The target is a chemotaxis protein.

Target sequence: MIELPAGGSAARNPDLDWSQVRETMLMLGIAVAQVKHAVAESNASLNALAFSFADTHDRIEALRNDLLAQASSLPAQLDLDGKIAEIGQRNMQAVISFQFYDRLSQRLDHVCGTISGLAELVSDRNRLYVPSEWMALQDRIRSQYSMEQEKKLFDDILNGMDIRQALSLAASMVPVQSEENSGLESGDIELF

Starting binder sequence: SMKEEIIAHNRNIAKEIIDLLEDLIRDLKGELAKDPGNKGIAKLVSGLEDIKAATERIKEMMS

Predicted starting complex, target first:
């Protein structure tokens, strides 16, 4: 686990040696590039699978419509609608698993954007020592979170809470979508 | 790895779907044998066989 400086944010009173800042930003940039590379390698193969299961879902639904047209000519004891519904349910499980991966990818992109925004701020001598620039960055990062536990985790760490304790508290929360970002969340169960 | 787990999980789902499709096709072919001229039942069998073939291709993509 990463150990953080005690006392939370010191954005109002920066105290940095410039050469150490440059080396730190370079290392963060490399980490971002490696995360983006790993995500990009995974996405192509999983997108093809996700598309194929979604196409199969459409075919299953079309077949259910054809079955309804034949319902009077088939024995009810075969429970054909129930059997096709079970096939559709299994296929939906696959679609949901790929939606989970898409949500994770979006969260990783936000983390990369946060690190890049930080690197840009610290690398700009005209902004580095300006407290309002740091506050604006913090506000922008916080506004990207869609869930209340994400905002609480951010706030707790920013106020100096131990990262292990903050993670434990966030993990114990019931997921609640923030009213500030209450739009359609791609992580909800969607039937297309 | 998480990618390997997602693929393995969904390969198992594809296998389950194929097994369910085979059972359903068997039932409908039994009904078609009782009424060989029933174009509605024949269409259902053909559609299910197409879905099974598509699911088999998806399963092979995960091999």
């Amino acid at each position: 686990m990463i150990e953080l400086p005690a006392g939370g944010s010191a954005a109002r009173n920066p105290d940095l040696d410039w050469s150490q800042v440059r080396e730190t930003m370079l290392m963060l940039g490399i980490a971002v590039a490696q995360v983006k590379h790993a995500v990009a390698e995974s996405n192509a193969s999983l997108n093809a699978l996700a598309f194929s299961f979604a196409d199969t879902h459409d075919r299953i639904e079309a077949l259910r419509n054809d079955l309804l047209a034949q319902a009077s000519s088939l024995p009810a004891q075969l429970d054909l609608d129930g059997k096709i519904a079970e096939i559709g349910q299994r296929n939906m499980q696959a679609v949901i698993s790929f939606q989970f991966y898409d949500r994770l990818s979006q969260r990783l992109d936000h983390v990369c954007g946060t690190i890049s925004g930080l690197a840009e701020l610290v690398s700009d001598r005209n902004r580095l020592y300006v407290p309002s620039e740091w506050m604006a960055l913090q506000d922008r990062i916080r506004s990207q979170y869609s869930m209340e536990q994400e905002k609480k985790l951010f706030d707790d760490i920013l106020n100096g809470m131990d990262i292990r304790q903050a993670l434990s508290l966030a993990a114990s929360m019931v997921p609640v979508q923030s009213e500030e970002n209450s739009g359609l969340e791609s992580g909800d169960i969607e039937l297309f | 790895s998480m990618k390997e787990e997602i693929i393995a999980h969904n390969r198992n789902i594809a296998k389950e779907i194929i097994d369910l499709l085979e059972d359903l096709i068997r039932d409908l072919k039994g009904e078609l044998a009782k009424d060989p001229g029933n174009k509605g039942i024949a269409k259902l069998v053909s559609g299910l066989e197409d879905i099974k073939a598509a699911t088999e291709r998806i399963k092979e993509m995960m091999s």

All structures and binding effects described here are computed predictions, not measurements.

Does the double substitution L28I/D50L weaken the binder's hold on the target?

Prediction: No, the hold is about the same. On binder helix 1, L28 only grazes target L74 and L80, while I28 rests against L80. On helix 2, D50L gives up a marginal contact with target R59. The starting binder remains the template, the best design so far, from which each mutant is made.

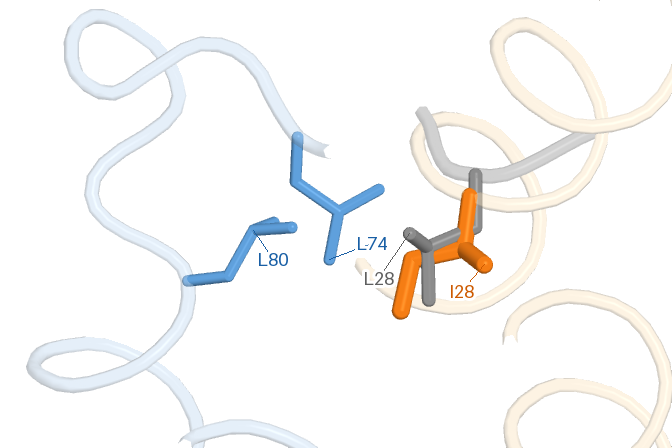
L28I beside target L74 and L80, with the old side chain in gray, the new one in orange and target residues in blue. Throughout, dashed lines are the polar contacts of just the one model drawn; the text counts only contacts that most of the models share.

Can you tell whether R11K improves or worsens binding?

Prediction: Neither; it looks neutral. The substitution keeps a positive charge on helix 1, and neither side chain makes lasting contact with the target. The template keeps R11.

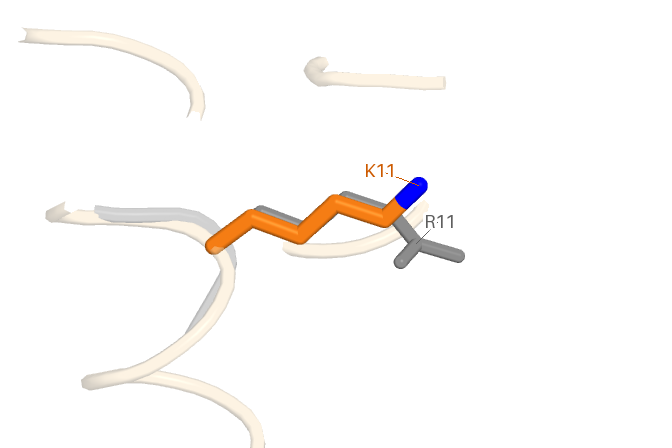
R11K, with no target residue near enough to draw.

Relative to the template, would you expect L20I to raise or lower binding?

Prediction: Neither; binding is likely unchanged. L20 on helix 1 lies against target E86 and I87. Isoleucine keeps both and also reaches target K83 and R90, but this wider reach brings no evident benefit, so L20 stays.

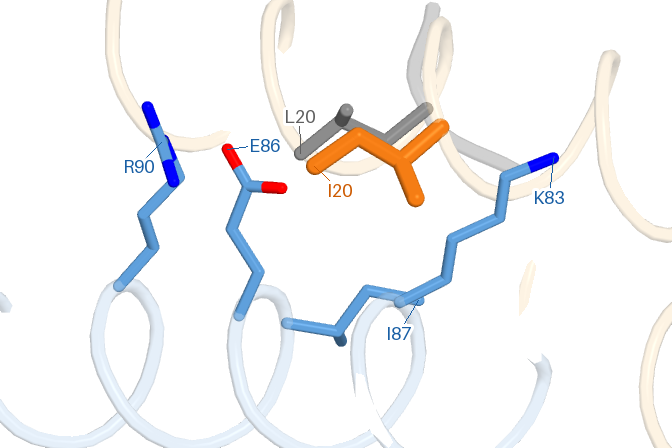
L20I with target K83, E86, I87 and R90.

Where does I17T belong: stronger binder, weaker binder or no change?

Prediction: Stronger binder, by a wide margin. I17 on helix 1 presses against target R90 and N91, whereas threonine only skims these and I87. Binder E16 now lies against its salt-bridge partner, target R90, although binder K3 loses its hydrogen bond to target S45 and binder I13 leaves target Q93. A small polar side chain may suit the polar neighbors of position 17, but the contacts do not explain so large a gain. This mutant becomes the template.

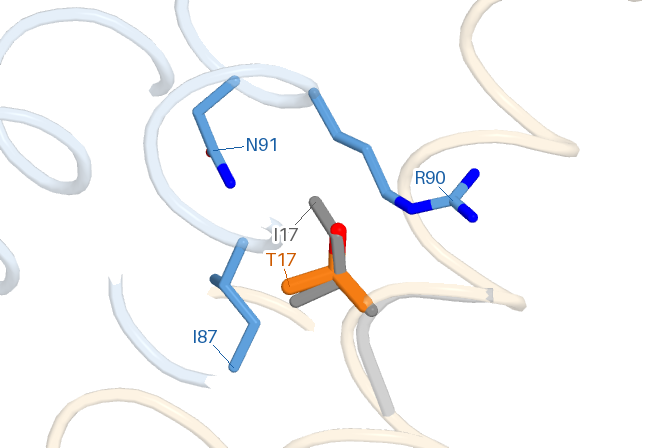
I17T with target I87, R90 and N91.

Is the I6H/I7Y mutant a tighter or a looser binder than the template?

Prediction: Much looser. In the template, these helix 1 isoleucines make hydrophobic contacts, I6 with target F98 and Y101, and I7 with target L46. The mutant cannot be placed reliably on the target, so its contacts are unknown. Two more polar rings may fit poorly in this background, but neither can be blamed individually. The template stands.

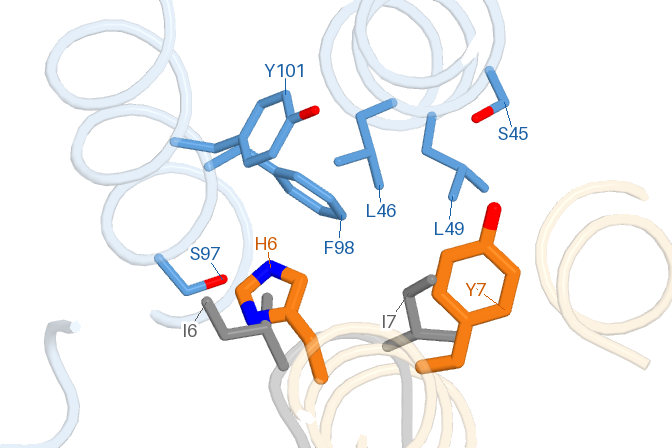
I6H/I7Y with target S45, L46, L49, S97, F98 and Y101.

Does I7Y/T17I/I58A reduce how well the binder holds the target?

Prediction: No, the hold becomes firmer. Y7 spans target L46 and L49, where isoleucine reaches only L46. The restored I17 again meets target R90 and N91. On helix 2, A58 keeps the contact with target F53 but loses S52. The broad tyrosine ring may cover the leucines better, and alanine may ease crowding, but their effects cannot be separated. All three substitutions enter the template.

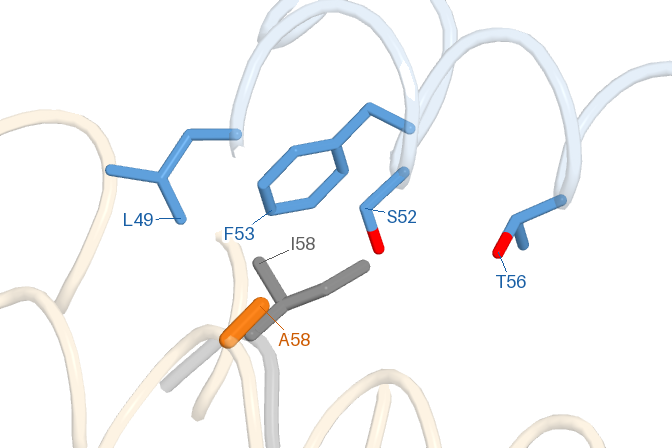
I58A with target L49, S52, F53 and T56.

Does L24K/L44F/I51Q improve or worsen binding?

Prediction: It worsens it greatly. L24 on helix 1 contacts target L80, K83 and I84. On helix 2, L44 meets target D66, L67 and Q70, and I51 meets target R59, I60 and L63. No dependable bound structure emerges for the mutant. Adding a charge, a bulky ring and a polar amide together plausibly disrupts this largely aliphatic packing. None is kept.

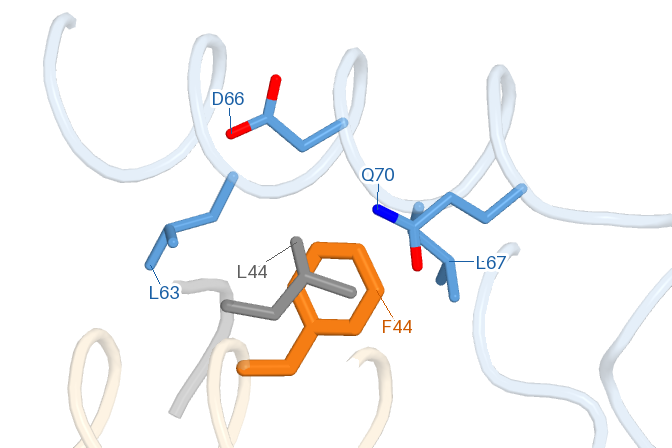
L44F with target L63, D66, L67 and Q70.

Would K3H/G47I/A54Y be expected to raise or lower binding relative to the template?

Prediction: Lower it, most likely by a lot. On helix 1, K3H trades a salt bridge with target E41 for contacts with S42 and L46. On helix 2, G47 and A54 scarcely reach the target, while I47 meets target L63, and Y54 lies against target S52 and hydrogen-bonds to D55. However, binder I51 loses target I60 and L63, and binder A58 loses target F53, suggesting that the added bulk props helix 2 away. The template is unchanged.

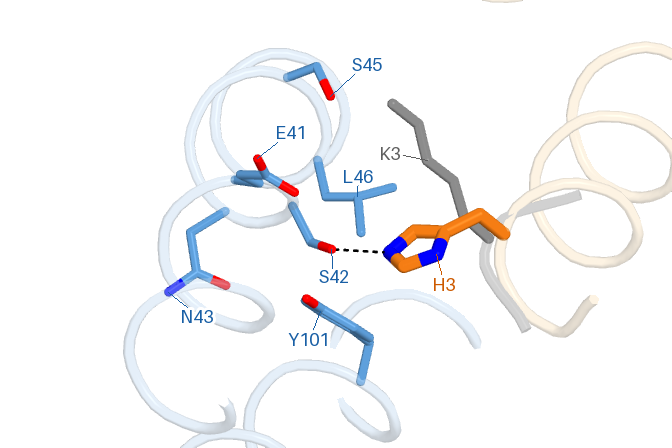
K3H with target E41, S42, N43, S45, L46 and Y101.

Which bin fits Y7V: stronger binder, weaker binder or no change?

Prediction: No appreciable change. Valine only brushes target L46 and loses L49, while binder K3 picks up contact with L46. The ring therefore seems dispensable, which argues against crediting it alone for the gain from I7Y/T17I/I58A. The template retains Y7.

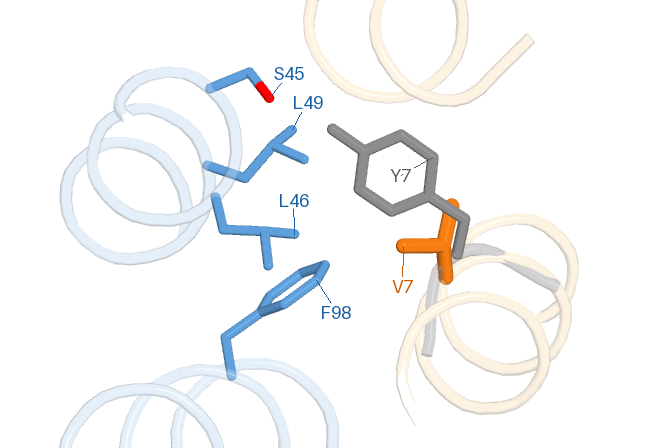
Y7V with target S45, L46, L49 and F98.

Compared with the template, does M2L/L24Q/I41V bind more tightly or more loosely?

Prediction: Neither; affinity roughly matches. At the start of helix 1, L2 keeps target Y101 but loses L104. Q24 keeps target L80 and K83 but loses I84, and V41 on helix 2 draws back from target L74. Binder D27 also loses its salt bridge to target K83. New contacts from binder L44 to target L63 and binder M61 to target A48 may compensate. The mutant is set aside.

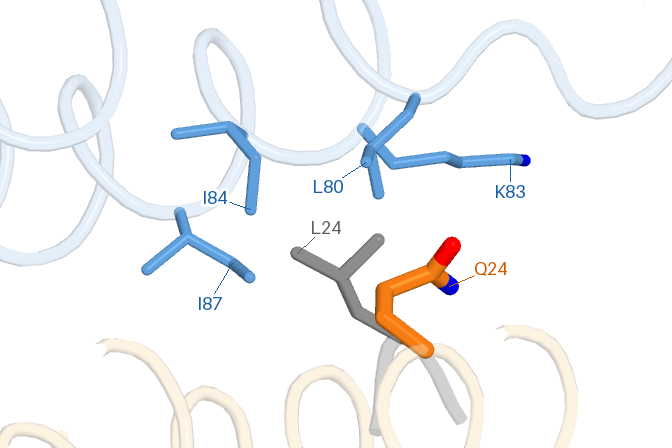
L24Q with target L80, K83, I84 and I87.

Does D50L on its own loosen the binder's hold?

Prediction: No, the hold is essentially unaffected. Aspartate and leucine alike sit at the limit of contact with target R59, so the opposite charges apparently contribute little here. D50 remains in the template.

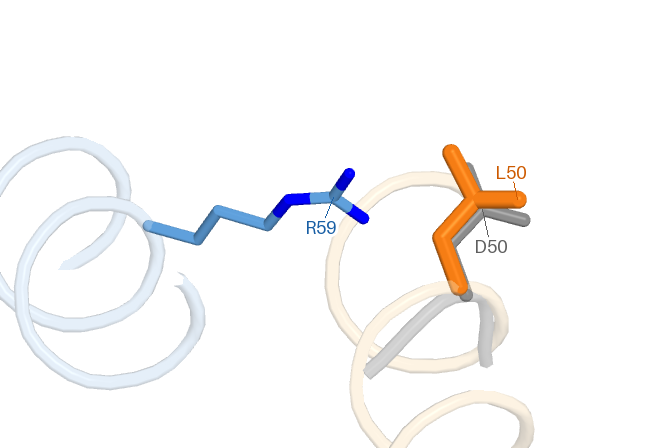
D50L with target R59.

Can you tell whether E31V/G47V/A58W helps or harms binding?

Prediction: It harms it severely. In the template, E31 at the end of helix 1 touches target L74, P75 and L78, G47 sits near target L63, and A58 rests on target F53. The mutant's placement is too uncertain to assign contacts. As with K3H/G47I/A54Y, enlarging small helix 2 residues may prevent a close fit, though losing E31 could also matter. Nothing carries forward.

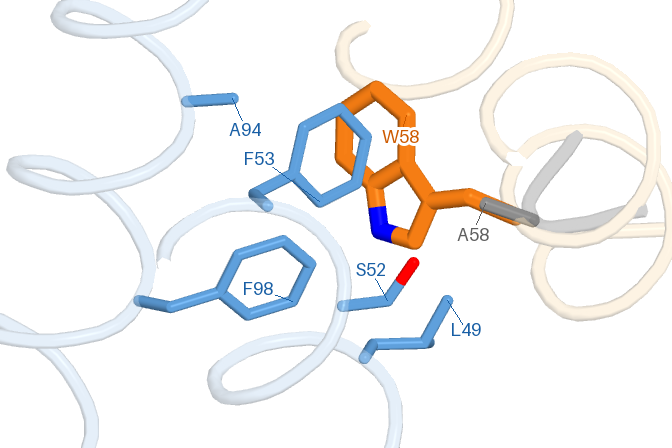
A58W laid onto the template's pose, with target L49, S52, F53, A94 and F98.

Should Y7D/A54H/M62V raise or lower binding relative to the template?

Prediction: Lower it, most likely sharply. Y7 covers target L46 and L49, M62 at the end of helix 2 covers target L49 and F53, and A54 just reaches target S52 and T56. The mutant has no trustworthy bound arrangement. A charge beside the leucines, a shorter residue at 62 and crowding at 54 are all possible causes. The template stays.

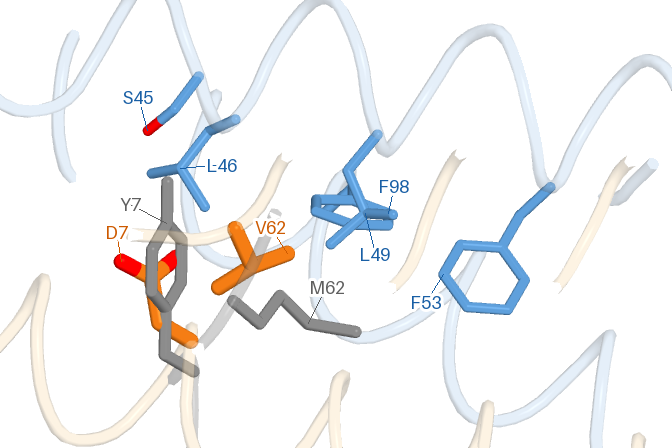
Y7D/M62V with target S45, L46, L49, F53 and F98.

How would you sort L21V: stronger binder, weaker binder or no change?

Prediction: No real change. Leucine and valine at this helix 1 position both meet target I87, so the shorter hydrophobic side chain appears sufficient. The template keeps L21.

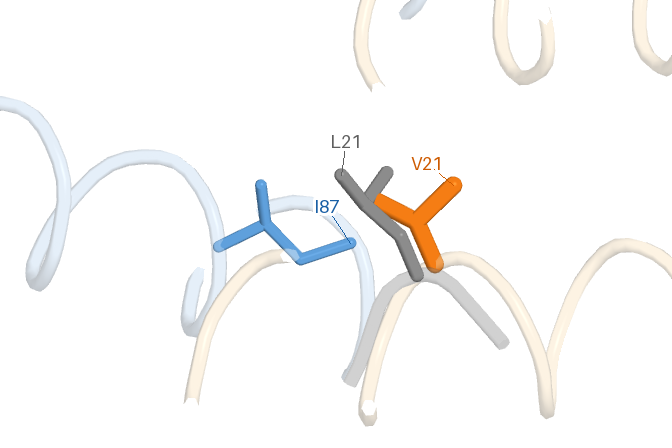
L21V with target I87.

Is I6H/L48A a tighter or a looser binder than the template?

Prediction: Tighter. H6 preserves isoleucine's contacts with target F98 and Y101 and adds a hydrogen bond to target S97. On helix 2, A48 largely withdraws from target L63, which binder L44 now reaches. Binder L24 gains target I87, while binder M2, K3 and N10 shed some contact. Histidine may suit a site that offers both aromatic rings and a hydroxyl, but its effect is not isolated from L48A. Both enter the template.

Notice that H6 and Y7 are the pair that fares so badly alongside T17, L48 and I58. With I17, A48 and A58 they are accommodated, so their effect appears to depend on the rest of the binder.

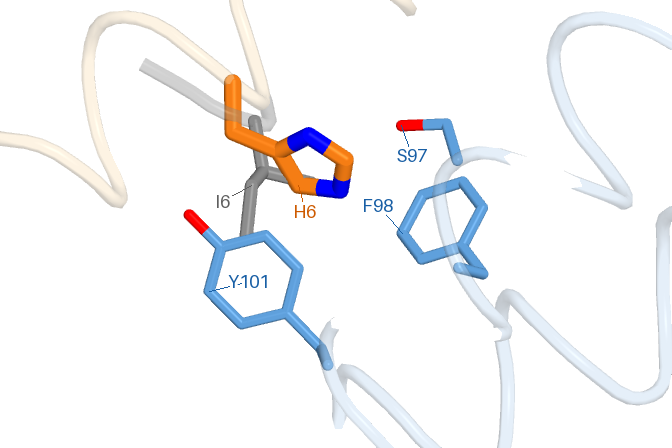
I6H with target S97, F98 and Y101.

Does D27R reduce the binder's hold on the target?

Prediction: No, the hold stays about the same. D27 on helix 1 touches target L78 and forms a salt bridge with target K83. Arginine loses both interactions and lies against K83, bringing like charges together. The contacts do not explain why this is tolerated. D27 is retained.

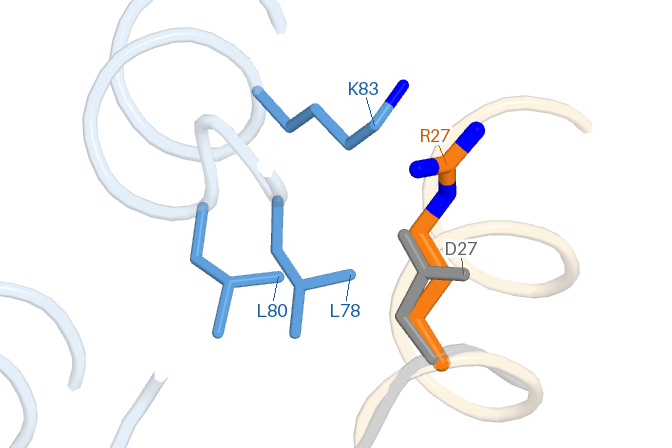
D27R with target L78, L80 and K83.

The best design overall is the last template, I6H/I7Y/L48A/I58A relative to the starting binder, and it is predicted to bind far better than that starting point, with a confidently modelled interface.

Final binder sequence: SMKEEHYAHNRNIAKEIIDLLEDLIRDLKGELAKDPGNKGIAKLVSGAEDIKAATERAKEMMS

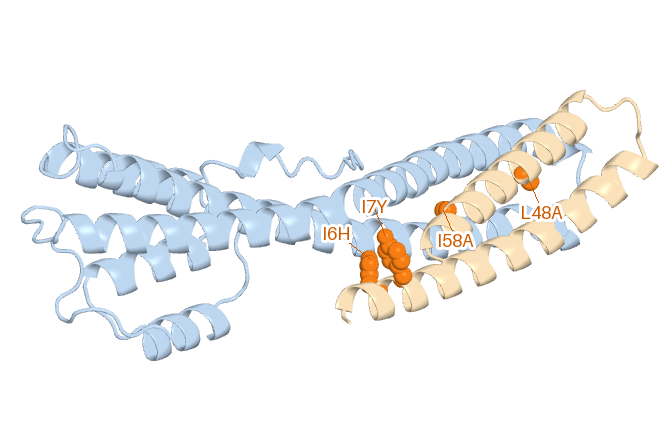
The final complex, with the target in pale blue, the binder in pale orange and the side chains of I6H/I7Y/L48A/I58A as orange spheres.

What does this target want from a binder? The predictions favor two helices presenting a mostly hydrophobic face of moderately sized side chains. Binder L20, L21 and L24 together cover target L80, I84 and I87; binder L44 and I51 cover target I60, L63 and L67; and binder Y7, M61 and M62 cover target L46, L49 and F53. Polar partners complete the interface: binder H6 and N10 hydrogen-bond to target S97, while binder E16, D23 and K43 pair with target R90, K83 and D66, respectively.

Positions 11, 27 and 50 tolerate the substitutions tried, and valine suffices at 7 or 21. Threonine at 17 is strongly favored in the starting background but is untested in the final one, and histidine at 6 depends on context. The predictions also favor keeping positions 47, 48, 54 and 58 small. They disfavor combinations that add bulk at 47, 54 or 58, or that put charge against the hydrophobic patches facing 7 and 24, although those warnings all come from mutants with several substitutions.